# Side-chain substitutions in a nanobody against a short-chain dehydrogenase

The target is a short-chain dehydrogenase from Mycobacteriaceae.

Target sequence: MPAALITGASSGIGRELARLFAADGVDVVVVSSERSVAALTALAEEVRSRHGVRVDTITMDLATPGAGRDLVGRVDALGVGIEYLVNNAGVGILGLTVQESDPAAVSRMVQLNVVTLTDLTLLYAARMVKAGHGAILNVGSVAG

Starting nanobody, numbered sequentially along the chain: EVQLVESGGGLVQAGGSLRLSCVASGITSGLNFMAWYRQPPGNERDWVATIFGSNTVYADSVKGRFTVSRDNAKNTLYLQMNSLEPEDTATYYCWDVSRLIWGQGTLVTVSS

The two are predicted to dock like this:
């Protein structure tokens, strides 16, 4: 059954996008960090109850090396087909001012915002090209 | 061949309104999964809003001011922009998320 995979789904725009897909009868896989597990669980319960779709939750730290490939493996183990990838997880520069920049925090931001997003995009795009369908939505800025 | 053509951009005073259109040609299955993006001068293309089926989600910076709608009979997506601010100055693009097609863009300039 086709599903939407949504990173950064525990709050904000990611949560709204999970609701958007579920309202149209699309199953969702919602991903967040462990820090947000309560909010992610609450979203899953809300969406299941309101729209009657399948909701799977995954908590993991997407700011670690190899996280994109690990997430794809975890999603594959669920036995769901991802039709829609939503890249929303990230930490903005606004969360770390120039005056407060810590090299370790910047390294995690690059891993999350760039490396993990790119890995997920390439891995799922390859599948979508072979299948002849699918969509990827990037929330935030894209290179023009 | 599928094409998206945006229109309705122009110069407007702060506080004003504009309605952008994105007309799709060469399609047979409608505009189910669409997005609006904008590119401020010298910047990257930023996500503005997404419509999927009958549901919409907006970027925080435009919530309450912008509204997306669709006219299936005309294969047209709309962006109603109210209470415009100089920071809304950008080239606005529609994006067909499923077909991976951009329009050519329409320039909106908001003067203070």
């Amino acid at each position: 059954m086709p599903a939407a995979l949504i990173t950064g789904a525990s709050s904000g725009i990611g949560r709204e996008l999970a609701r958007l897909f579920a309202a149209d009868g699309v199953d969702v896989v919602v991903v967040s960090s462990e820090r947000s597990v309560a909010a992610l669980t609450a979203l899953a319960e809300e969406v299941r109850s309101r729209h009657g779709v399948r909701v799977d939750t995954i908590t993991m730290d997407l700011a670690t090396p190899g996280a994109g490939r690990d997430l794809v493996g975890r999603v594959d183990a669920l036995g769901v087909g991802i039709e829609y990838l939503v890249n929303n997880a990230g930490v903005g520069i606004l969360g770390l001012t120039v005056q407060e920049s810590d090299p370790a925090a910047v390294s995690r931001m690059v891993q999350l915002n760039v490396v993990t997003l790119t890995d997920l995009t390439l891995l799922y795009a390859a599948r979508m090209v072979k299948a002849g369908h699918g969509a990827i939505l990037n929330v935030g800025s894209v290179a023009g | 061949e599928v094409q998206l053509v945006e229109s309705g951009g122009g110069l407007v005073q702060a506080g004003g309104s504009l309605r952008l259109s994105c007309v799709a040609s060469g399609i047979t299955s409608g505009l189910n999964f669409m997005a609006w993006y904008r590119q401020p001068p010298g910047n990257e293309r930023d996500w503005v809003a997404t419509i999927f089926g009958s549901n919409t989600v907006y970027a925080d910076s435009v919530k309450g001011r912008f509204t997306v709608s669709r006219d299936n009979a005309k294969n047209t997506l709309y962006l109603q922009m109210n209470s415009l601010e100089p920071e809304d100055t950008a080239t606005y693009y529609c994006w067909d998320v499923s077909r991976l097609i951009w329009g050519q863009g329409t320039l909106v300039t908001v003067s203070s």

All structures and binding effects described here are predicted by computation, and none has been measured.

## Thr56Asp and Val97Phe

After Thr56Asp and Val97Phe, the predicted affinity is far lower. In the template (the best design so far, here the starting one), Thr56 of CDR2 grazes target Leu20, and Val97 of CDR3 lies lightly against target Ala135 and Ile136. The mutant has no reliable docked position. A charge beside leucine or a bulky ring against the target's strand could be responsible, and the template is unchanged.

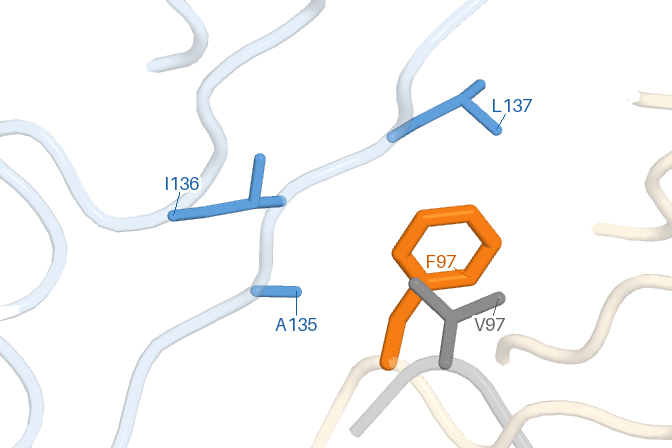
Val97Phe near target Ala135, Ile136 and Leu137, with the old side chain gray, the new one orange and target residues blue. Throughout, dashed lines are the polar contacts of just the one model drawn; some don't hold up in repeat predictions, and the text doesn't count them.

## Ala59Val

Ala59Val leaves the binder's predicted hold tighter than the template's. This CDR2 position only brushes target Ile13, before and after. Valine offers more nonpolar surface, which should suit an isoleucine neighbor, although the contacts show no clear reason for the gain. This mutant becomes the template.

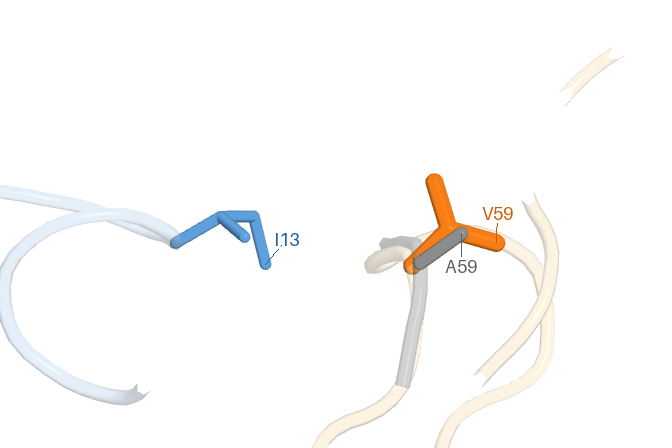
Ala59Val beside target Ile13.

## Ala35Ser and Thr56Lys

Following Ala35Ser and Thr56Lys, the binder is expected to bind more weakly. Position 35 in CDR1 keeps its marginal contact with target Leu137, but now presents a hydroxyl to a side chain that cannot hydrogen-bond. Lys56 loses threonine's light contact with target Leu20. Either substitution may weaken the nonpolar fit, and neither is kept.

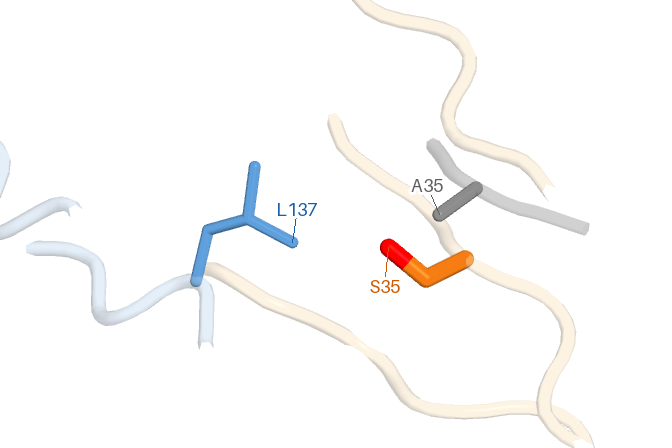
Ala35Ser beside target Leu137.

## Thr50Ala and Phe52Tyr

With Thr50Ala and Phe52Tyr, the modelled binder holds the target far less firmly. In the template's CDR2, Thr50 rests on target Leu137, while Phe52 nestles among target Leu20, Phe21, Asp24, Val26 and Tyr84. No dependable complex emerges for the mutant. Alanine may leave a gap, and tyrosine may push its hydroxyl into a mostly nonpolar pocket. The template stands.

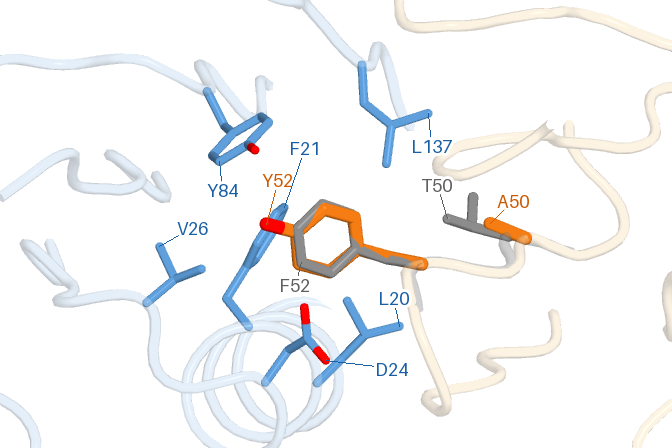
Phe52Tyr and Thr50Ala laid onto the template's pose, with target Leu20, Phe21, Asp24, Val26, Tyr84 and Leu137.

## Phe52Arg and Asn55Trp

Against the target, the Phe52Arg and Asn55Trp mutant is predicted to perform far worse than the template. There, Asn55 of CDR2 lies against target Leu20 and hydrogen-bonds to its backbone. Tryptophan is much larger and differently shaped, while arginine brings a charge into the Phe52 pocket. Target Asp24 could in principle pair with that charge, but the mutant finds no convincing placement and is dropped.

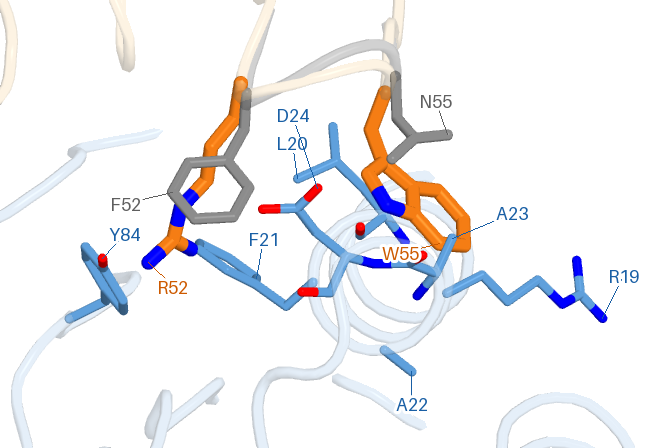
Phe52Arg and Asn55Trp laid onto the template's pose, near target Leu20, Phe21, Asp24 and Tyr84.

## Phe52Val and Val57Leu

Checked computationally, Phe52Val with Val57Leu looks like a step down in binding. Val52 barely reaches target Leu20 and gives up the rest of the pocket. In CDR2, Leu57 keeps valine's contacts with Glu16, Leu17 and Leu20 on the target's helix but loses Ile13.

The binder also seems to shift. Its Trp95 and Val97 gain hydrogen bonds to the backbone of target Ile136, and its Leu100 meets target Ala135. However, binder Tyr37 stops packing against target Val142, and binder Lys63 loses its salt bridge to target Glu16. The new contacts apparently fail to compensate, so the template is retained.

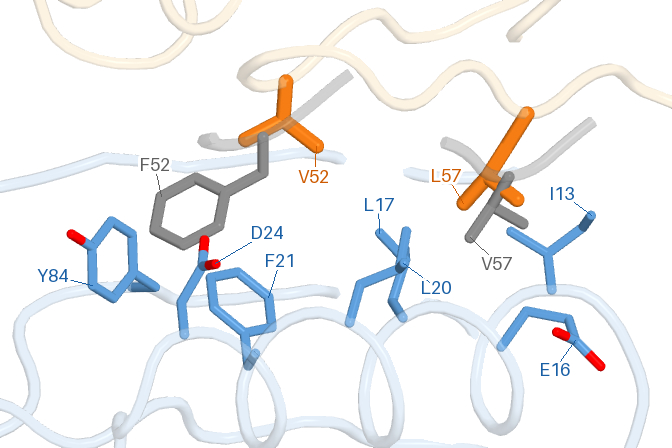
Val57Leu and Phe52Val with target Ile13, Glu16, Leu17, Leu20, Phe21, Asp24 and Tyr84.

## Asn55Ile and Val59Ala

After Asn55Ile and Val59Ala, the computed affinity is much lower, and the binder's placement is uncertain. Isoleucine's side chain cannot make asparagine's hydrogen bond to the backbone of target Leu20, and Val59Ala undoes the earlier gain beside target Ile13. Because the starting design docks with Ala59, suspicion falls mainly on Ile55. Both substitutions are discarded.

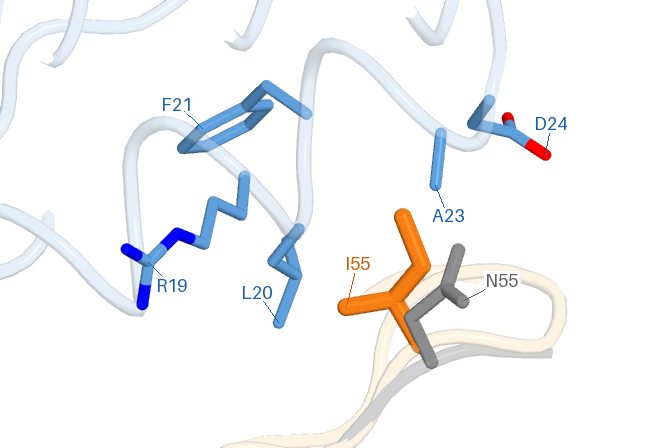
Asn55Ile laid onto the template's pose, near target Arg19, Leu20, Phe21, Ala23 and Asp24.

## Asn55Phe and Val57Phe

Asn55Phe and Val57Phe leave the predicted hold far looser, with no credible binding geometry. The template's Asn55 and Val57 both lie against the target's helix and share Leu20 as a partner. Two aromatic rings plausibly crowd this surface, and the asparagine hydrogen bond is forfeited as well. The template stays.

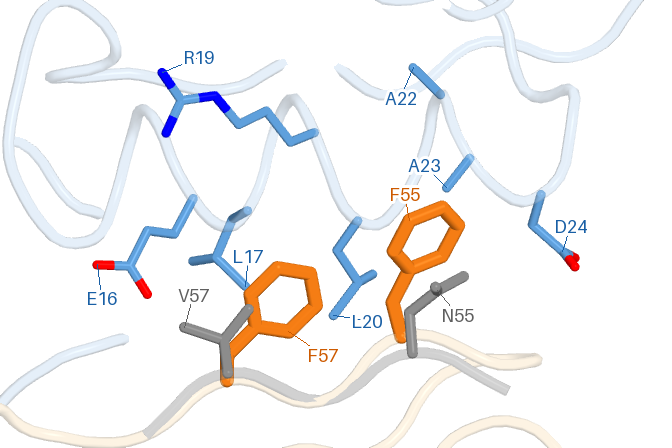
Val57Phe and Asn55Phe laid onto the template's pose, along target Glu16, Leu17, Leu20, Ala23 and Asp24.

## Phe33Tyr

Following Phe33Tyr, the binder is predicted to bind much more weakly. In the template, Phe33 of CDR1 sits among target Phe21, Tyr84, Ala135 and Leu137. One added hydroxyl is enough to leave the model without a trustworthy complex, and here no second substitution clouds the result. The site probably lacks either room or a hydrogen-bonding partner for that group. Phe33 is kept.

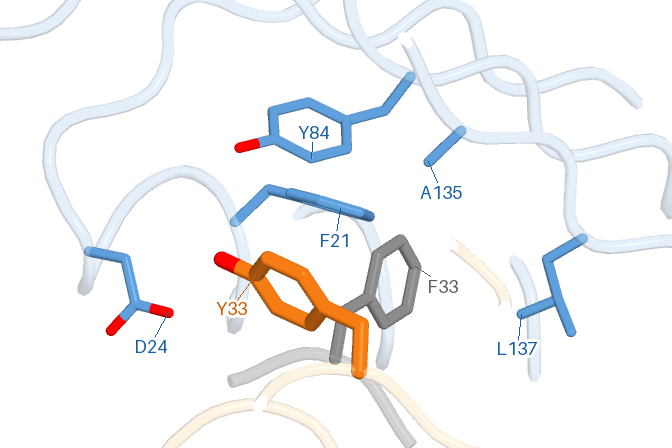
Phe33Tyr among target Phe21, Asp24, Tyr84, Ala135 and Leu137.

## Phe33Trp and Val59Ala

With Phe33Trp and Val59Ala, the binder's expected grip is far weaker, and it has no well-defined position. Tryptophan puts a larger ring system where Phe33 fits between target Phe21, Tyr84, Ala135 and Leu137. The return to Ala59 may contribute, but together with the tyrosine result, this suggests a site with little spare room. Neither substitution carries forward.

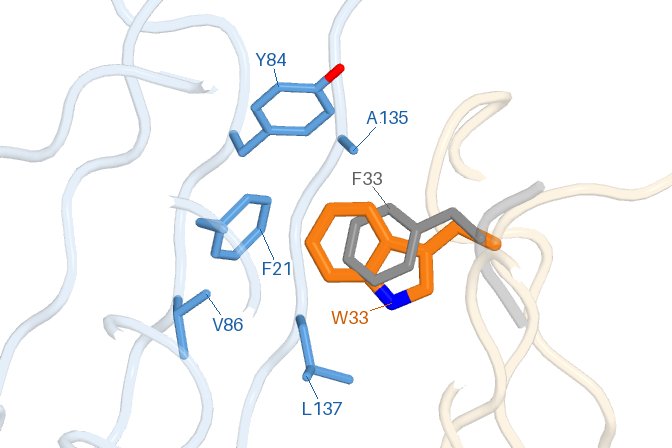
Phe33Trp among target Phe21, Tyr84, Val86, Ala135 and Leu137.

## Phe33Trp and Thr50Trp

Against the target, the Phe33Trp and Thr50Trp mutant fares far worse in prediction than the template. Both original side chains touch target Leu137, so two tryptophans would probably compete for space over the same strand. Even with the binder's Val59 present, no reliable docking results. The template is unchanged.

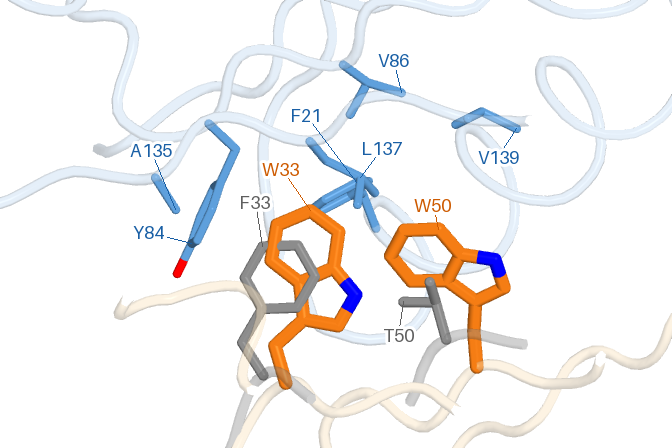
Phe33Trp and Thr50Trp with target Phe21, Tyr84, Val86, Ala135, Leu137 and Val139.

## Ala35Met and Asn55Phe

Checked computationally, Ala35Met with Asn55Phe looks like a large loss in binding. The template's Ala35 only skims target Leu137, but a small contact need not mean there is room for methionine. Phe55 again removes the amide that bonds to the backbone of target Leu20. The mutant's placement is unresolved, the two effects cannot be separated, and both substitutions are set aside.

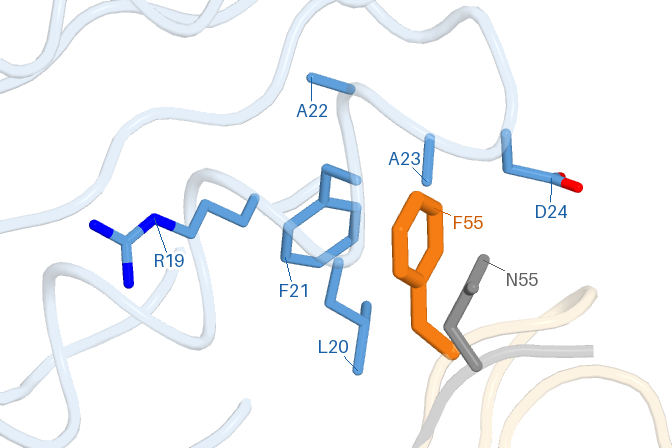
Asn55Phe laid onto the template's pose, near target Arg19, Leu20, Phe21, Ala23 and Asp24.

## Ser54Asp and Tyr58Ser

After Ser54Asp and Tyr58Ser, the predicted affinity is higher. Both positions lie in CDR2. Position 54 makes no lasting target contact as either residue, and position 58 only grazes target Ile13 before and after. The contacts do not explain the gain, which might arise within the loop itself. The double mutant becomes the template.

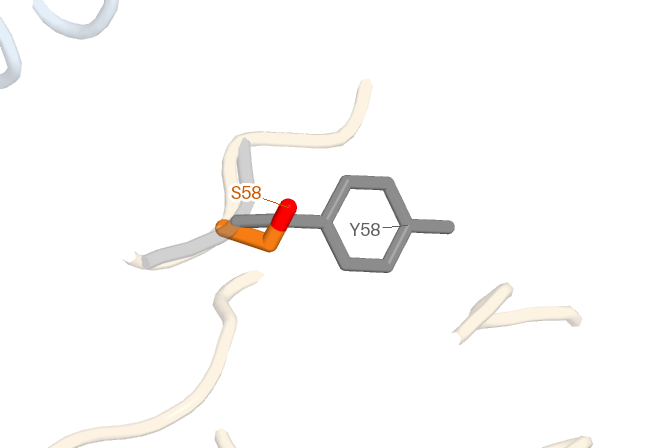
Tyr58Ser, with no target residue close enough to be drawn.

## Thr50Val and Gly53Ala

Thr50Val and Gly53Ala leave the modelled hold tighter than the template's. Valine matches threonine's shape but has a methyl in place of its hydroxyl, which should suit the continuing contact with target Leu137. In CDR2, Ala53 settles against target Asp24, which glycine scarcely reached. Binder Phe33 loses its packing against target Leu137, apparently an affordable cost. Either substitution could supply the gain, and both enter the template.

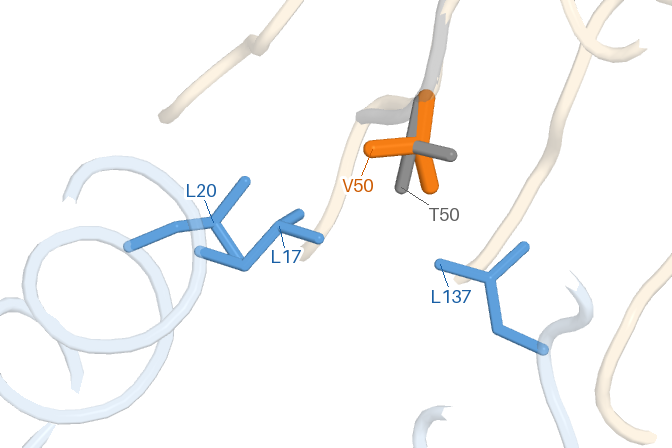
Thr50Val with target Leu17, Leu20 and Leu137.

## Ala35Met and Phe52Leu

Following Ala35Met and Phe52Leu, the binder is expected to bind far more weakly, and no convincing complex forms. Leucine is nonpolar but lacks the broad ring that spans target Leu20, Phe21, Asp24, Val26 and Tyr84. Methionine may also overfill the space beside target Leu137. The template is retained.

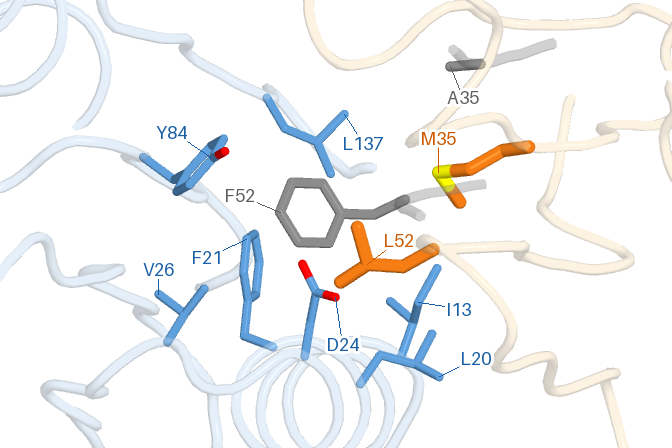
Phe52Leu and Ala35Met with target Ile13, Leu20, Phe21, Asp24, Val26, Tyr84 and Leu137.

## What the target asks of a binder

The best design carries Thr50Val, Gly53Ala, Ser54Asp, Tyr58Ser and Ala59Val. It is predicted to bind far better than the starting nanobody, with moderate confidence in the modelled interface.

Final sequence: EVQLVESGGGLVQAGGSLRLSCVASGITSGLNFMAWYRQPPGNERDWVAVIFADNTVSVDSVKGRFTVSRDNAKNTLYLQMNSLEPEDTATYYCWDVSRLIWGQGTLVTVSS

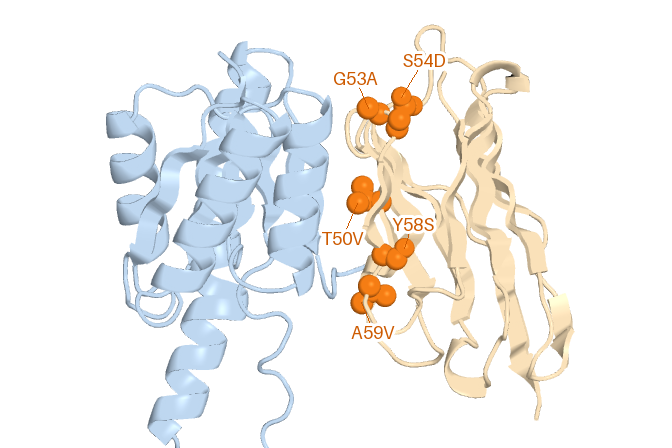
The final complex, with the target pale blue, the binder pale orange and the side chains that differ from the start as orange spheres.

The predictions favor phenylalanine at binder positions 33 and 52, covering the largely nonpolar surface around target Phe21 and Tyr84. They also favor compact side chains nearby: the binder's Val50 and Val97 on target Leu137, Ala53 on target Asp24, Val57 along the helix, Val59 near target Ile13, and a small Ala35. Asparagine remains preferred at binder position 55, although in the final model it packs against target Leu20 without the hydrogen bond.

The binder's framework supplies the other side of the interface, where no substitution is tested. Its Tyr37, Arg45, Asp46 and Trp47 hydrogen-bond to target Asn138, Val142, Ser141 and Gly140, respectively, mostly through the target's backbone. Binder Trp47 also covers target Ile13 and Val139, and Trp102 covers target Val142. Binder Lys63 forms a salt bridge with target Glu16, though binder Asp60 places a like charge nearby.

The predictions argue against a hydroxyl on the ring at binder position 33. Less certainly, because these substitutions come in pairs, they also disfavor replacing Phe52, adding charge at 56, and adding much bulk at 33, 35, 50, 55, 57 or 97. Overall, they favor keeping both phenylalanines and refining the fit around them, often by as little as a methyl group.